Binding a HIT domain-containing protein with a minibinder

The target is a HIT domain-containing protein, a member of the histidine triad family. Its site combines hydrophobic side chains on helices, loops and strands with scattered polar and charged groups.

Target sequence: MSDCIFCKIIAGEIPASKVYEDEQVLAFLDISQVTLGHTLVVPKEHYRNLLEMDATSASQLFAQVPKVAQKVMKVTKAAGMNIISNCEEVAGQTVFHTHVHLVPRYSADDDLKIDFIAHEPDFDKLAQVAETIKNA

Starting binder, 78 residues: GDASMDAFLAPFNLKAVSSLLKSYIEIYEILLRRGRIKEDPELDRLAEESKSATSEEALKEIYKRFFKAMRRHGDILI

The predicted pose of the binder on its target:
């Protein structure tokens, strides 16, 4: 897409700090560096997010995600990593080309914060929801 | 620092820096609409200035200030 910043990076129209490339996948450093080594892994084909991708394209992407992640872990000496792909604005997506964040973690106090609230379980409702999703 | 940002932007031509800046302005607008950040007069002013900037140097300067001001809102995954 001519207006997509990631498509322009893939086409070589915009510079990026690339760390891996093949015919289907590109990986490059995120400018924000939420933590040191913060990397994006993207399909070269334009999809809005993972919810739009077919199984073959998603498989090609995720064949490379762990390999790139392992290289980043080795170089950075990180203690762990969050692997995140945001789908839609409500979940935090702001660039609408599928991308997978590799965010190295160095301590519980580093610069990535994840908060959530758990609820009391309702096992009858849980069974109903599971059946609904299964039959969707 | 400023020197490392200048090195990063050095290979950007006019179209590249314009596209990068437009993307960051769109990110700001989305985050504002979703209530993830508060309105920021400096970001608003820089977005307005970008509409009339026509030189590579001017757009690079606007981008550097925009990126620095965006960081004050904390780390946000795109």
């Amino acid at each position: 897409m001519s207006d997509c910043i990631f498509c322009k990076i893939i086409a070589g129209e915009i510079p990026a700090s690339k760390v891996y490339e093949d015919e289907q996948v590109l990986a490059f450093l995120d400018i924000s560096q939420v933590t040191l080594g913060h990397t994006l892994v993207v399909p070269k084909e334009h999809y809005r997010n993972l919810l739009e991708m077919d199984a073959t394209s998603a498989s090609q992407l995720f064949a490379q995600v762990p390999k790139v992640a392992q290289k980043v872990m080795k170089v950075t000496k990180a203690a762990g990593m969050n692997i995140i792909s945001n789908c839609e604005e409500v979940a935090g997506q702001t660039v609408f080309h599928t991308h997978v964040h590799l965010v190295p973690r160095y301590s519980a106090d580093d610069d990535l914060k994840i908060d959530f609230i758990a609820h009391e379980p309702d096992f009858d409702k849980l069974a109903q929801v599971a059946e609904t999703i299964k039959n969707a | 620092g400023d020197a490392s940002m200048d090195a990063f932007l050095a290979p950007f031509n006019l179209k590249a820096v314009s596209s990068l800046l437009k993307s960051y302005i769109e990110i700001y607008e989305i985050l504002l609409r979703r209530g993830r950040i508060k309105e920021d007069p400096e970001l608003d002013r820089l977005a307005e200035e970008s509409k009339s900037a026509t030189s590579e140097e001017a757009l690079k300067e606007i981008y550097k200030r925009f990126f620095k001001a965006m960081r004050r809102h904390g780390d946000i995954l795109i």

All structures and outcomes here are computational predictions, and none comes from an assay.

The binder meets the site mainly through its second helix, its C-terminal tail and several phenylalanines. Each round mutates the baseline, meaning the best design so far, which stays in place unless a replacement is stated. Target residues are always identified as such, and all others belong to the binder.

1. With methionine in place of Phe8, predicted binding is weaker. The phenylalanine, in the first helix, rests against target Ile31. A flexible chain may cover that hydrophobic residue less well than a ring, but the variant cannot be placed reliably, so its contacts are unknown.

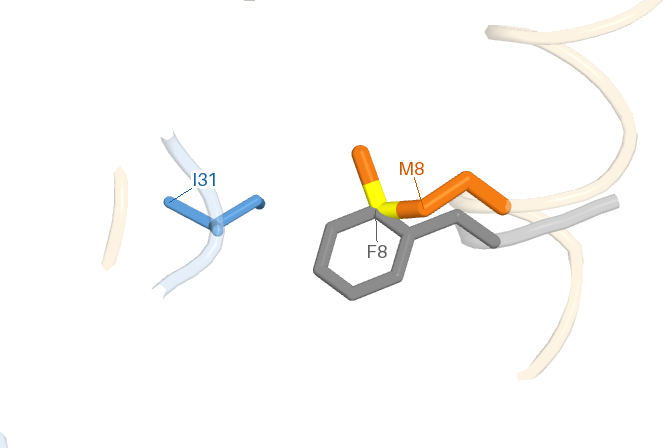
Methionine (orange) in place of Phe8 (gray), beside target Ile31 (blue). Only one of the repeated predictions is pictured each time, with dashes for its possible hydrogen bonds; a bond that most other predictions lack is treated as absent in the text.

2. Isoleucine in place of Asp75 and glutamine in place of Ile78 greatly reduce predicted binding. In the baseline tail, Asp75 touches target Val34 and lies near the like-charged target Asp111. Ile78 contacts target Val95 and hydrogen-bonds through its backbone to target Thr94 and His99. The variant's position is uncertain, and the mutations' effects cannot be separated.

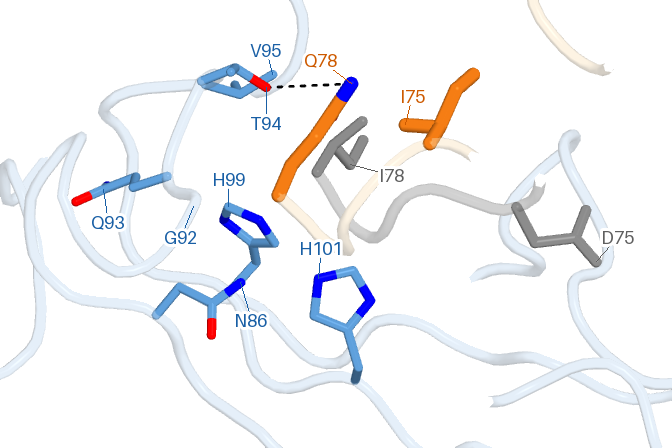
Glutamine in place of Ile78 and isoleucine in place of Asp75, with target Thr94, Val95 and His99.

3. Phenylalanine in place of Tyr63 makes a far better predicted binder, which becomes the baseline. Either ring, on the fourth helix, only grazes target Ile31, but Tyr24 now settles against that residue. Removing the hydroxyl may help indirectly, by letting the aromatic side chains fit better around this hydrophobic spot.

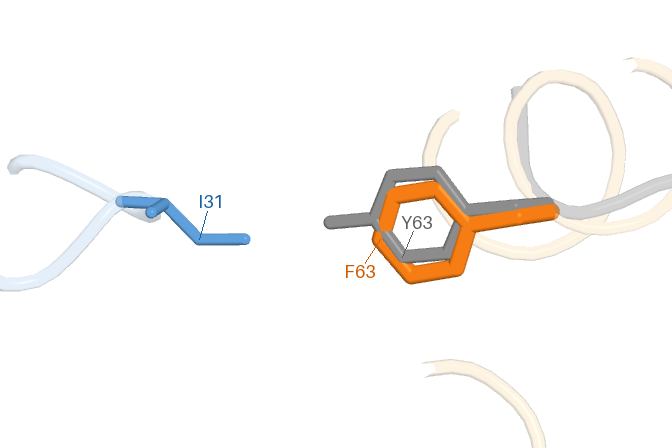
Phenylalanine in place of Tyr63, near target Ile31.

4. Predicted binding is much weaker with alanine in place of Tyr24 and histidine in place of Ile78. Alanine gives up the contact with target Ile31. Histidine hydrogen-bonds to target Thr94, but loses the packing against target Val95 and the backbone pairing with both. Either mutation could account for the drop.

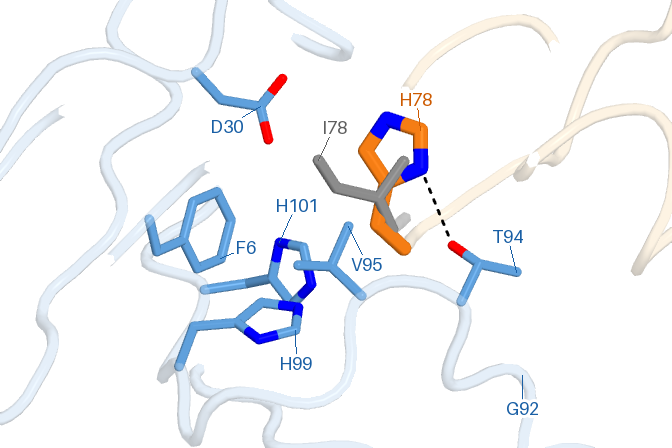
Histidine in place of Ile78, with target Thr94, Val95 and His99.

5. Proline in place of Phe12 sharply reduces predicted binding. This loop phenylalanine lies across target Ile14 and Pro15. Proline offers less hydrophobic surface and constrains the backbone, and either could matter, although no dependable bound arrangement emerges to show which.

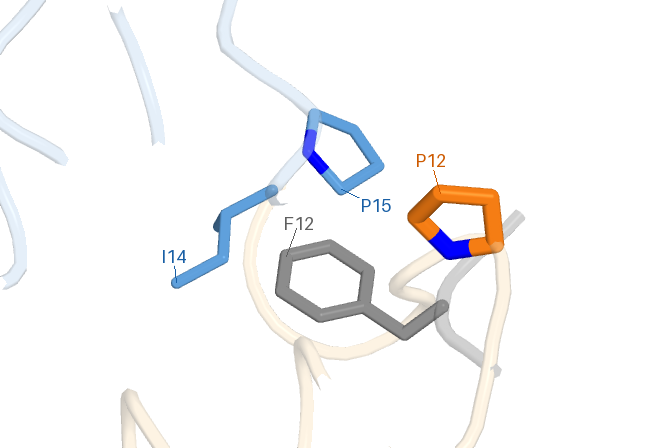
Proline in place of Phe12, overlaid on the earlier design's pose, with target Ile14 and Pro15.

6. Valine in place of Leu77 gives a poorer predicted binder. Leucine reaches target Val34, Ile84 and His101, whereas the shorter valine keeps only the last. Neighboring Ile78 also loses its backbone hydrogen bonds to target Thr94 and Val95, suggesting that leucine helps seat the end of the tail.

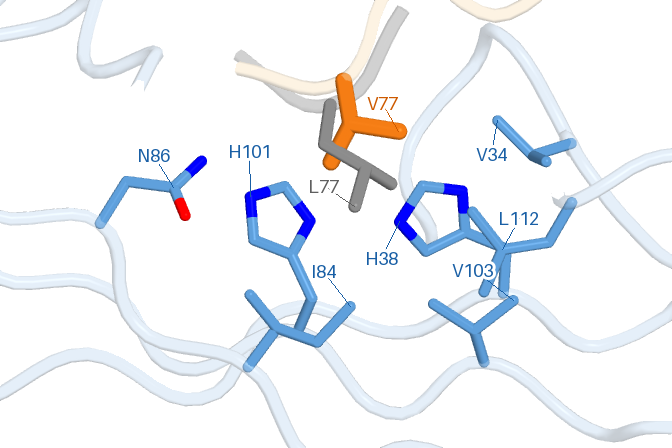
Valine in place of Leu77, with target Val34, Ile84 and His101.

7. With valine in place of Phe63, predicted binding is greatly reduced. The light touch on target Ile31 disappears, Ile30 leaves target Phe96, and Ile78 loses its backbone pairing with target Val95. Leu77 gains target Leu112, but the scattered losses suggest that the ring supports the binder's wider fit.

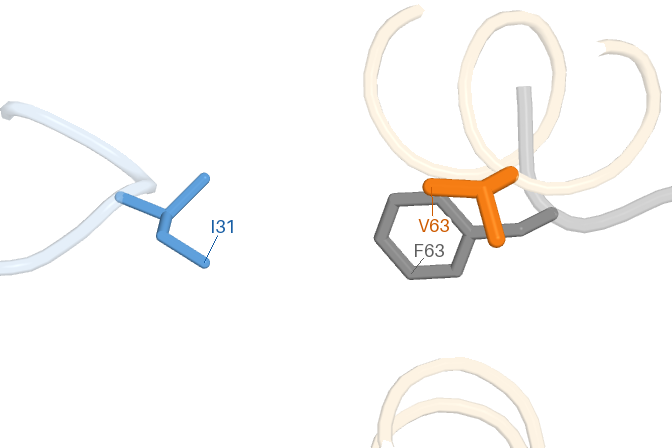
Valine in place of Phe63, with target Ile31.

8. Valine in place of Phe12 and leucine in place of Arg71 weaken predicted binding. Valine keeps target Pro15 but loses target Ile14, while leucine drops a marginal contact with target Ser32. Phe8 shifts toward target Ile14 and Pro15, perhaps filling the vacated space, and both it and Tyr24 leave target Ile31. Neither mutation is tested alone.

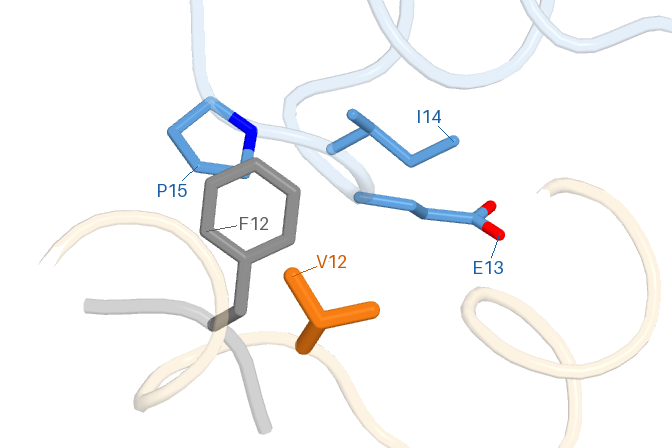
Valine in place of Phe12, with target Glu13, Ile14 and Pro15.

9. Alanine in place of Ser23 leaves predicted binding essentially unchanged, and serine stays. Both small side chains sit against target Ile5 from the second helix, so the hydroxyl appears to add little beside this nonpolar partner.

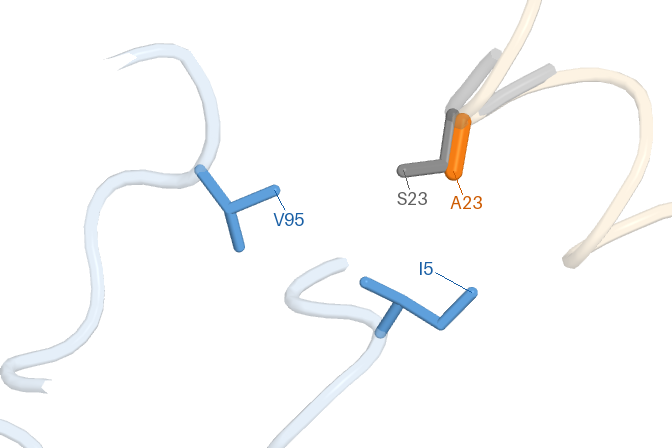
Alanine in place of Ser23, with target Ile5 and Val95.

10. Predicted binding is improved by lysine in place of Leu31, and this mutation is carried forward. Both residues contact target Thr94 from the second helix, lysine plausibly through the hydrocarbon part of its chain. The tail also shifts: Ile76 gains target Ser32 and Val34, Ile78 gains target Phe6, and Asp75 and Leu77 leave target Val34. The local contact alone does not explain the gain.

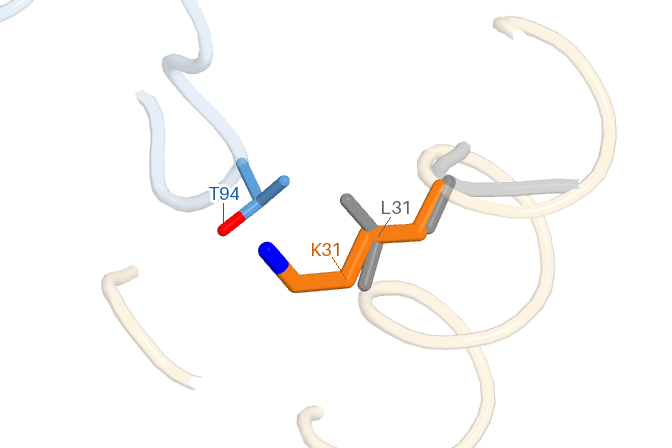
Lysine in place of Leu31, beside target Thr94.

11. With asparagine in place of Arg71, predicted binding is about the same, so the baseline stands. Arginine has no stable target contact here, and asparagine merely brushes target Ser32, consistent with a peripheral position on the fourth helix.

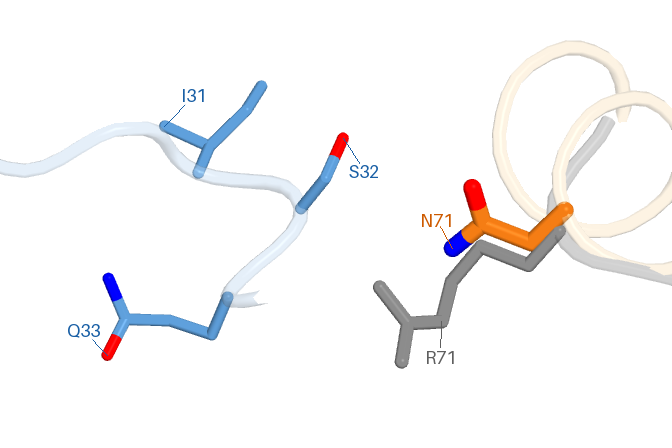
Asparagine in place of Arg71, with target Ile31, Ser32 and Gln33.

12. Aspartate in place of Ser19 and asparagine in place of Ile27 yield a poorer predicted binder. Aspartate turns a hydrogen bond with target Lys8 into a salt bridge, though Lys15 now lies near that same positive charge. Asparagine hydrogen-bonds to target Thr94 but loses isoleucine's contact with target Val95. The lost hydrophobic packing may outweigh the new polar interactions.

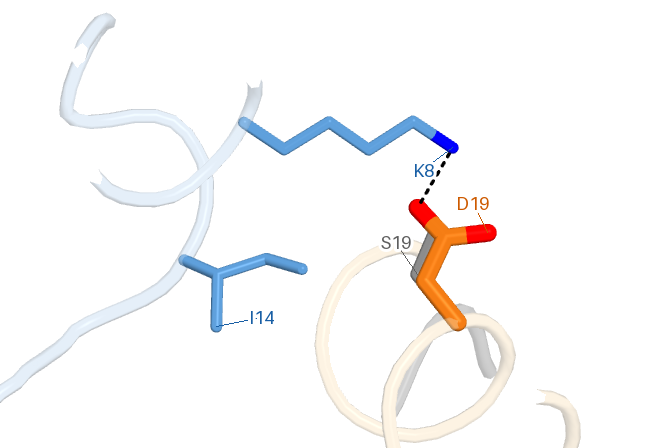
Aspartate in place of Ser19, with target Lys8 and Ile14.

13. Predicted binding is effectively unchanged by alanine in place of Arg34, which is not kept. Arginine leans on target Glu89 and Val90, while alanine scarcely reaches the glutamate. Arg36 picks up target Gly92, so the lost packing may be either dispensable or compensated.

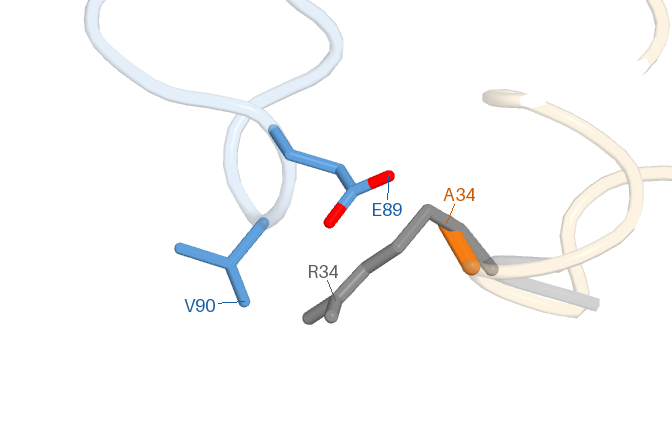
Alanine in place of Arg34, with target Glu89 and Val90.

14. Histidine in place of Lys31 and tryptophan in place of Ile78 reduce predicted binding. Histidine still meets target Thr94. Tryptophan adds target Ile5 and Leu40 but loses the backbone-to-backbone bond with target Thr94. Ile27 also leaves target Val95, and Arg34 and Arg36 leave target Val90. The bulky ring may displace its surroundings, though histidine could contribute.

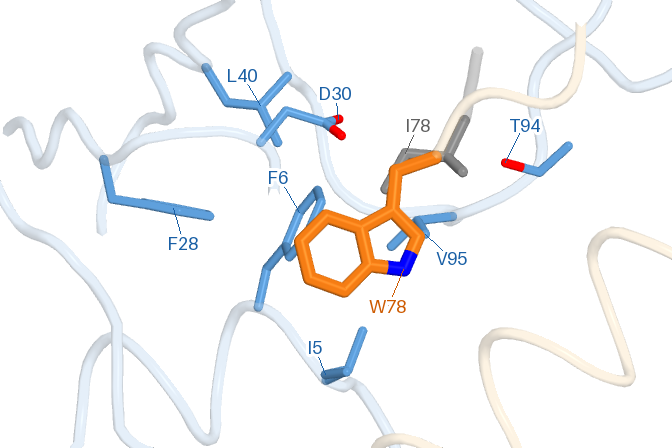
Tryptophan in place of Ile78, with target Ile5, Phe6, Leu40 and Val95.

15. With tyrosine in place of Arg36 and glutamine in place of Ile78, predicted binding is weaker. Tyrosine preserves the loop's hydrogen bond to the backbone of target Val90 and adds one to that of target Glu89. Glutamine hydrogen-bonds to target Thr94 but forfeits backbone pairing there and packing against target Phe6 and Val95. The tail seems the likelier cause, though it is not isolated.

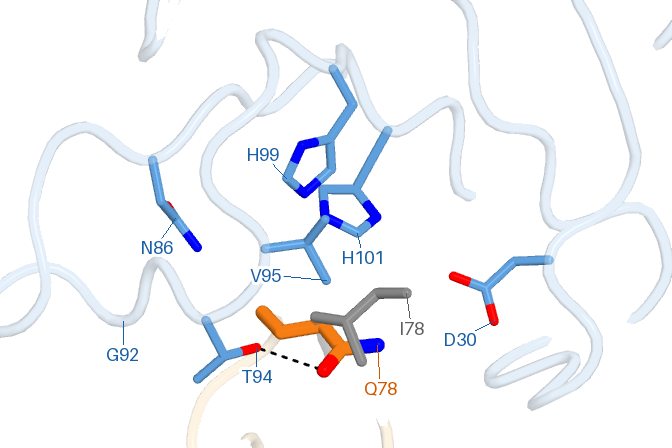
Glutamine in place of Ile78, with target Thr94, Val95 and His99.

16. Asparagine in place of Lys31 and leucine in place of Arg36 make a far poorer predicted binder. The short asparagine hardly reaches target Thr94, and leucine's side chain cannot replace arginine's hydrogen bond to the backbone of target Val90. Ile27 also loses target Val95, so together the mutations may loosen this side of the interface.

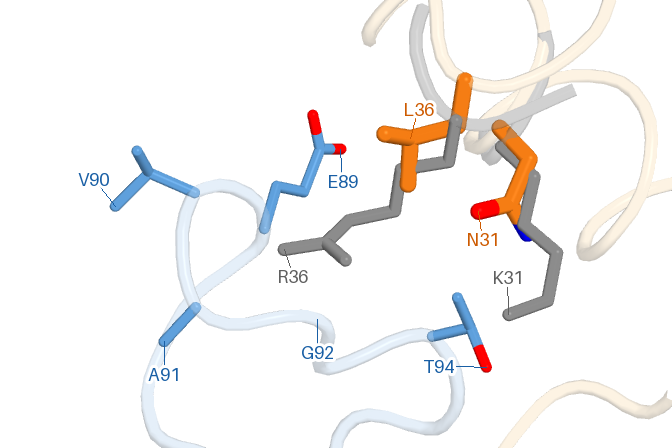
Leucine in place of Arg36 and asparagine in place of Lys31, with target Glu89, Val90 and Thr94.

17. Predicted binding is much weaker with glutamate in place of Ile27. Isoleucine covers target Thr94 and Val95, where burying a carboxylate would probably be costly. That reading agrees with the asparagine in round 12, although this variant's placement is too uncertain to assign contacts.

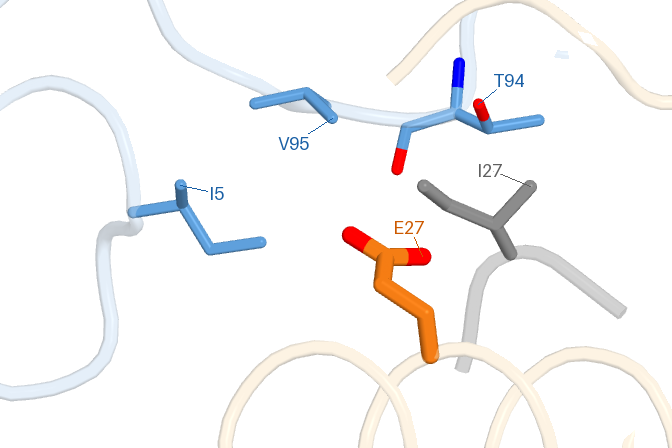
Glutamate in place of Ile27, with target Ile5, Thr94 and Val95.

18. Methionine in place of Phe63 and valine in place of Leu77 reduce predicted binding. Phe63 rests against target Ile31 in this baseline, and methionine loses that contact. Valine again keeps target His101 without reaching target Ile84. Because valine alone is unfavorable in round 6, methionine's share is unclear.

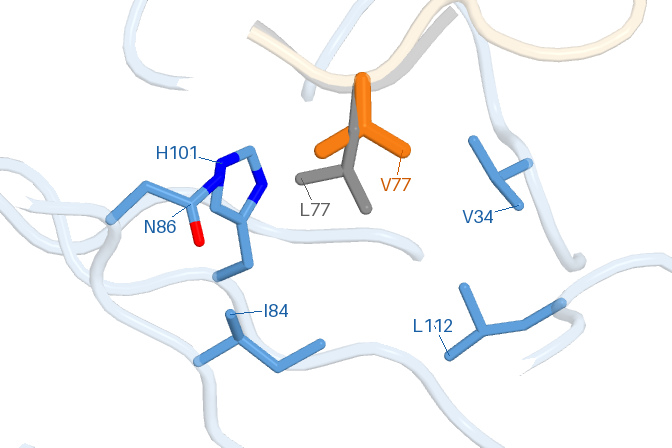
Valine in place of Leu77, with target Ile84 and His101.

19. Aspartate in place of Ser19 and methionine in place of Ile76 strengthen predicted binding, and both enter the baseline. Aspartate again replaces the hydrogen bond to target Lys8 with packing and a salt bridge, despite Lys15 nearby. Methionine keeps target Ser32 but loses target Val34. Charge pairing is a plausible source of the gain, which would point to Asn27 as the liability in round 12, but neither mutation is isolated.

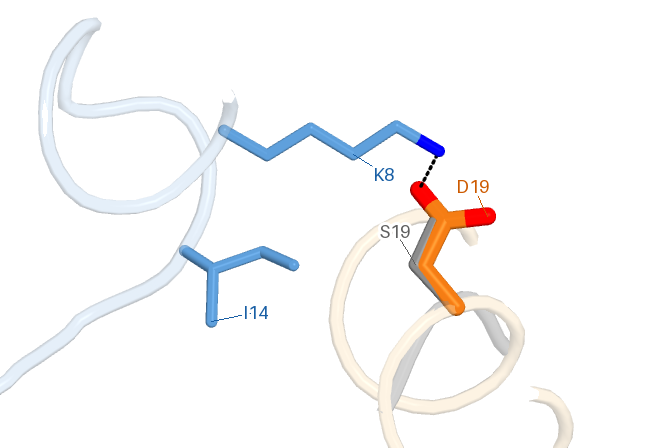
Aspartate in place of Ser19, beside target Lys8 and Ile14.

The best design of the series is the round 19 variant, a far better predicted binder than the start. It carries aspartate in place of Ser19, lysine in place of Leu31, phenylalanine in place of Tyr63 and methionine in place of Ile76.

Final sequence: GDASMDAFLAPFNLKAVSDLLKSYIEIYEIKLRRGRIKEDPELDRLAEESKSATSEEALKEIFKRFFKAMRRHGDMLI

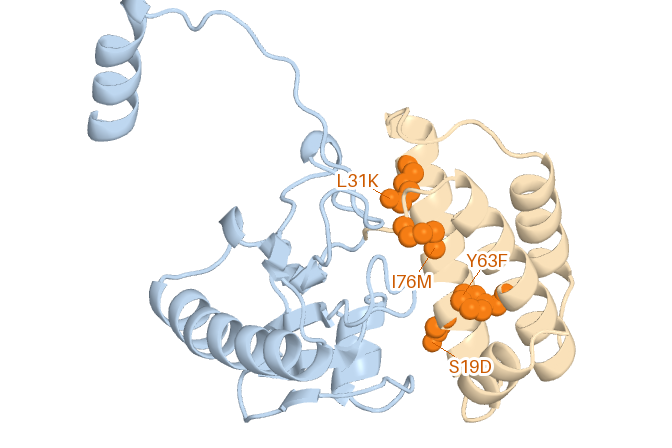
The final complex, with the target pale blue, the binder pale orange and side chains that differ from the start as orange spheres.

The predictions favor aromatic cover for the target's hydrophobic loops: Phe8, Tyr24, Phe63 and Phe67 around target Ile31, and Phe12 across target Ile14 and Pro15. At position 63, phenylalanine is clearly preferred to tyrosine or valine. They also favor aliphatic side chains of matching size, with Ile27 against target Thr94 and Val95, and Leu77 reaching target Ile84 and His101. Ile78 combines hydrophobic packing with backbone hydrogen bonds, and every variant replacing it is a poorer predicted binder, although each carries another mutation.

Around these positions, the predictions favor lysine at 31 and, more tentatively, an acidic residue at 19 facing target Lys8 and a hydrogen-bond donor at 36. Positions 23, 34 and 71 tolerate the single mutations tried. The changes to avoid, by these predictions, are removing the aromatic rings, shortening Leu77, making position 27 polar or charged, and probably putting a polar or bulky residue at 78.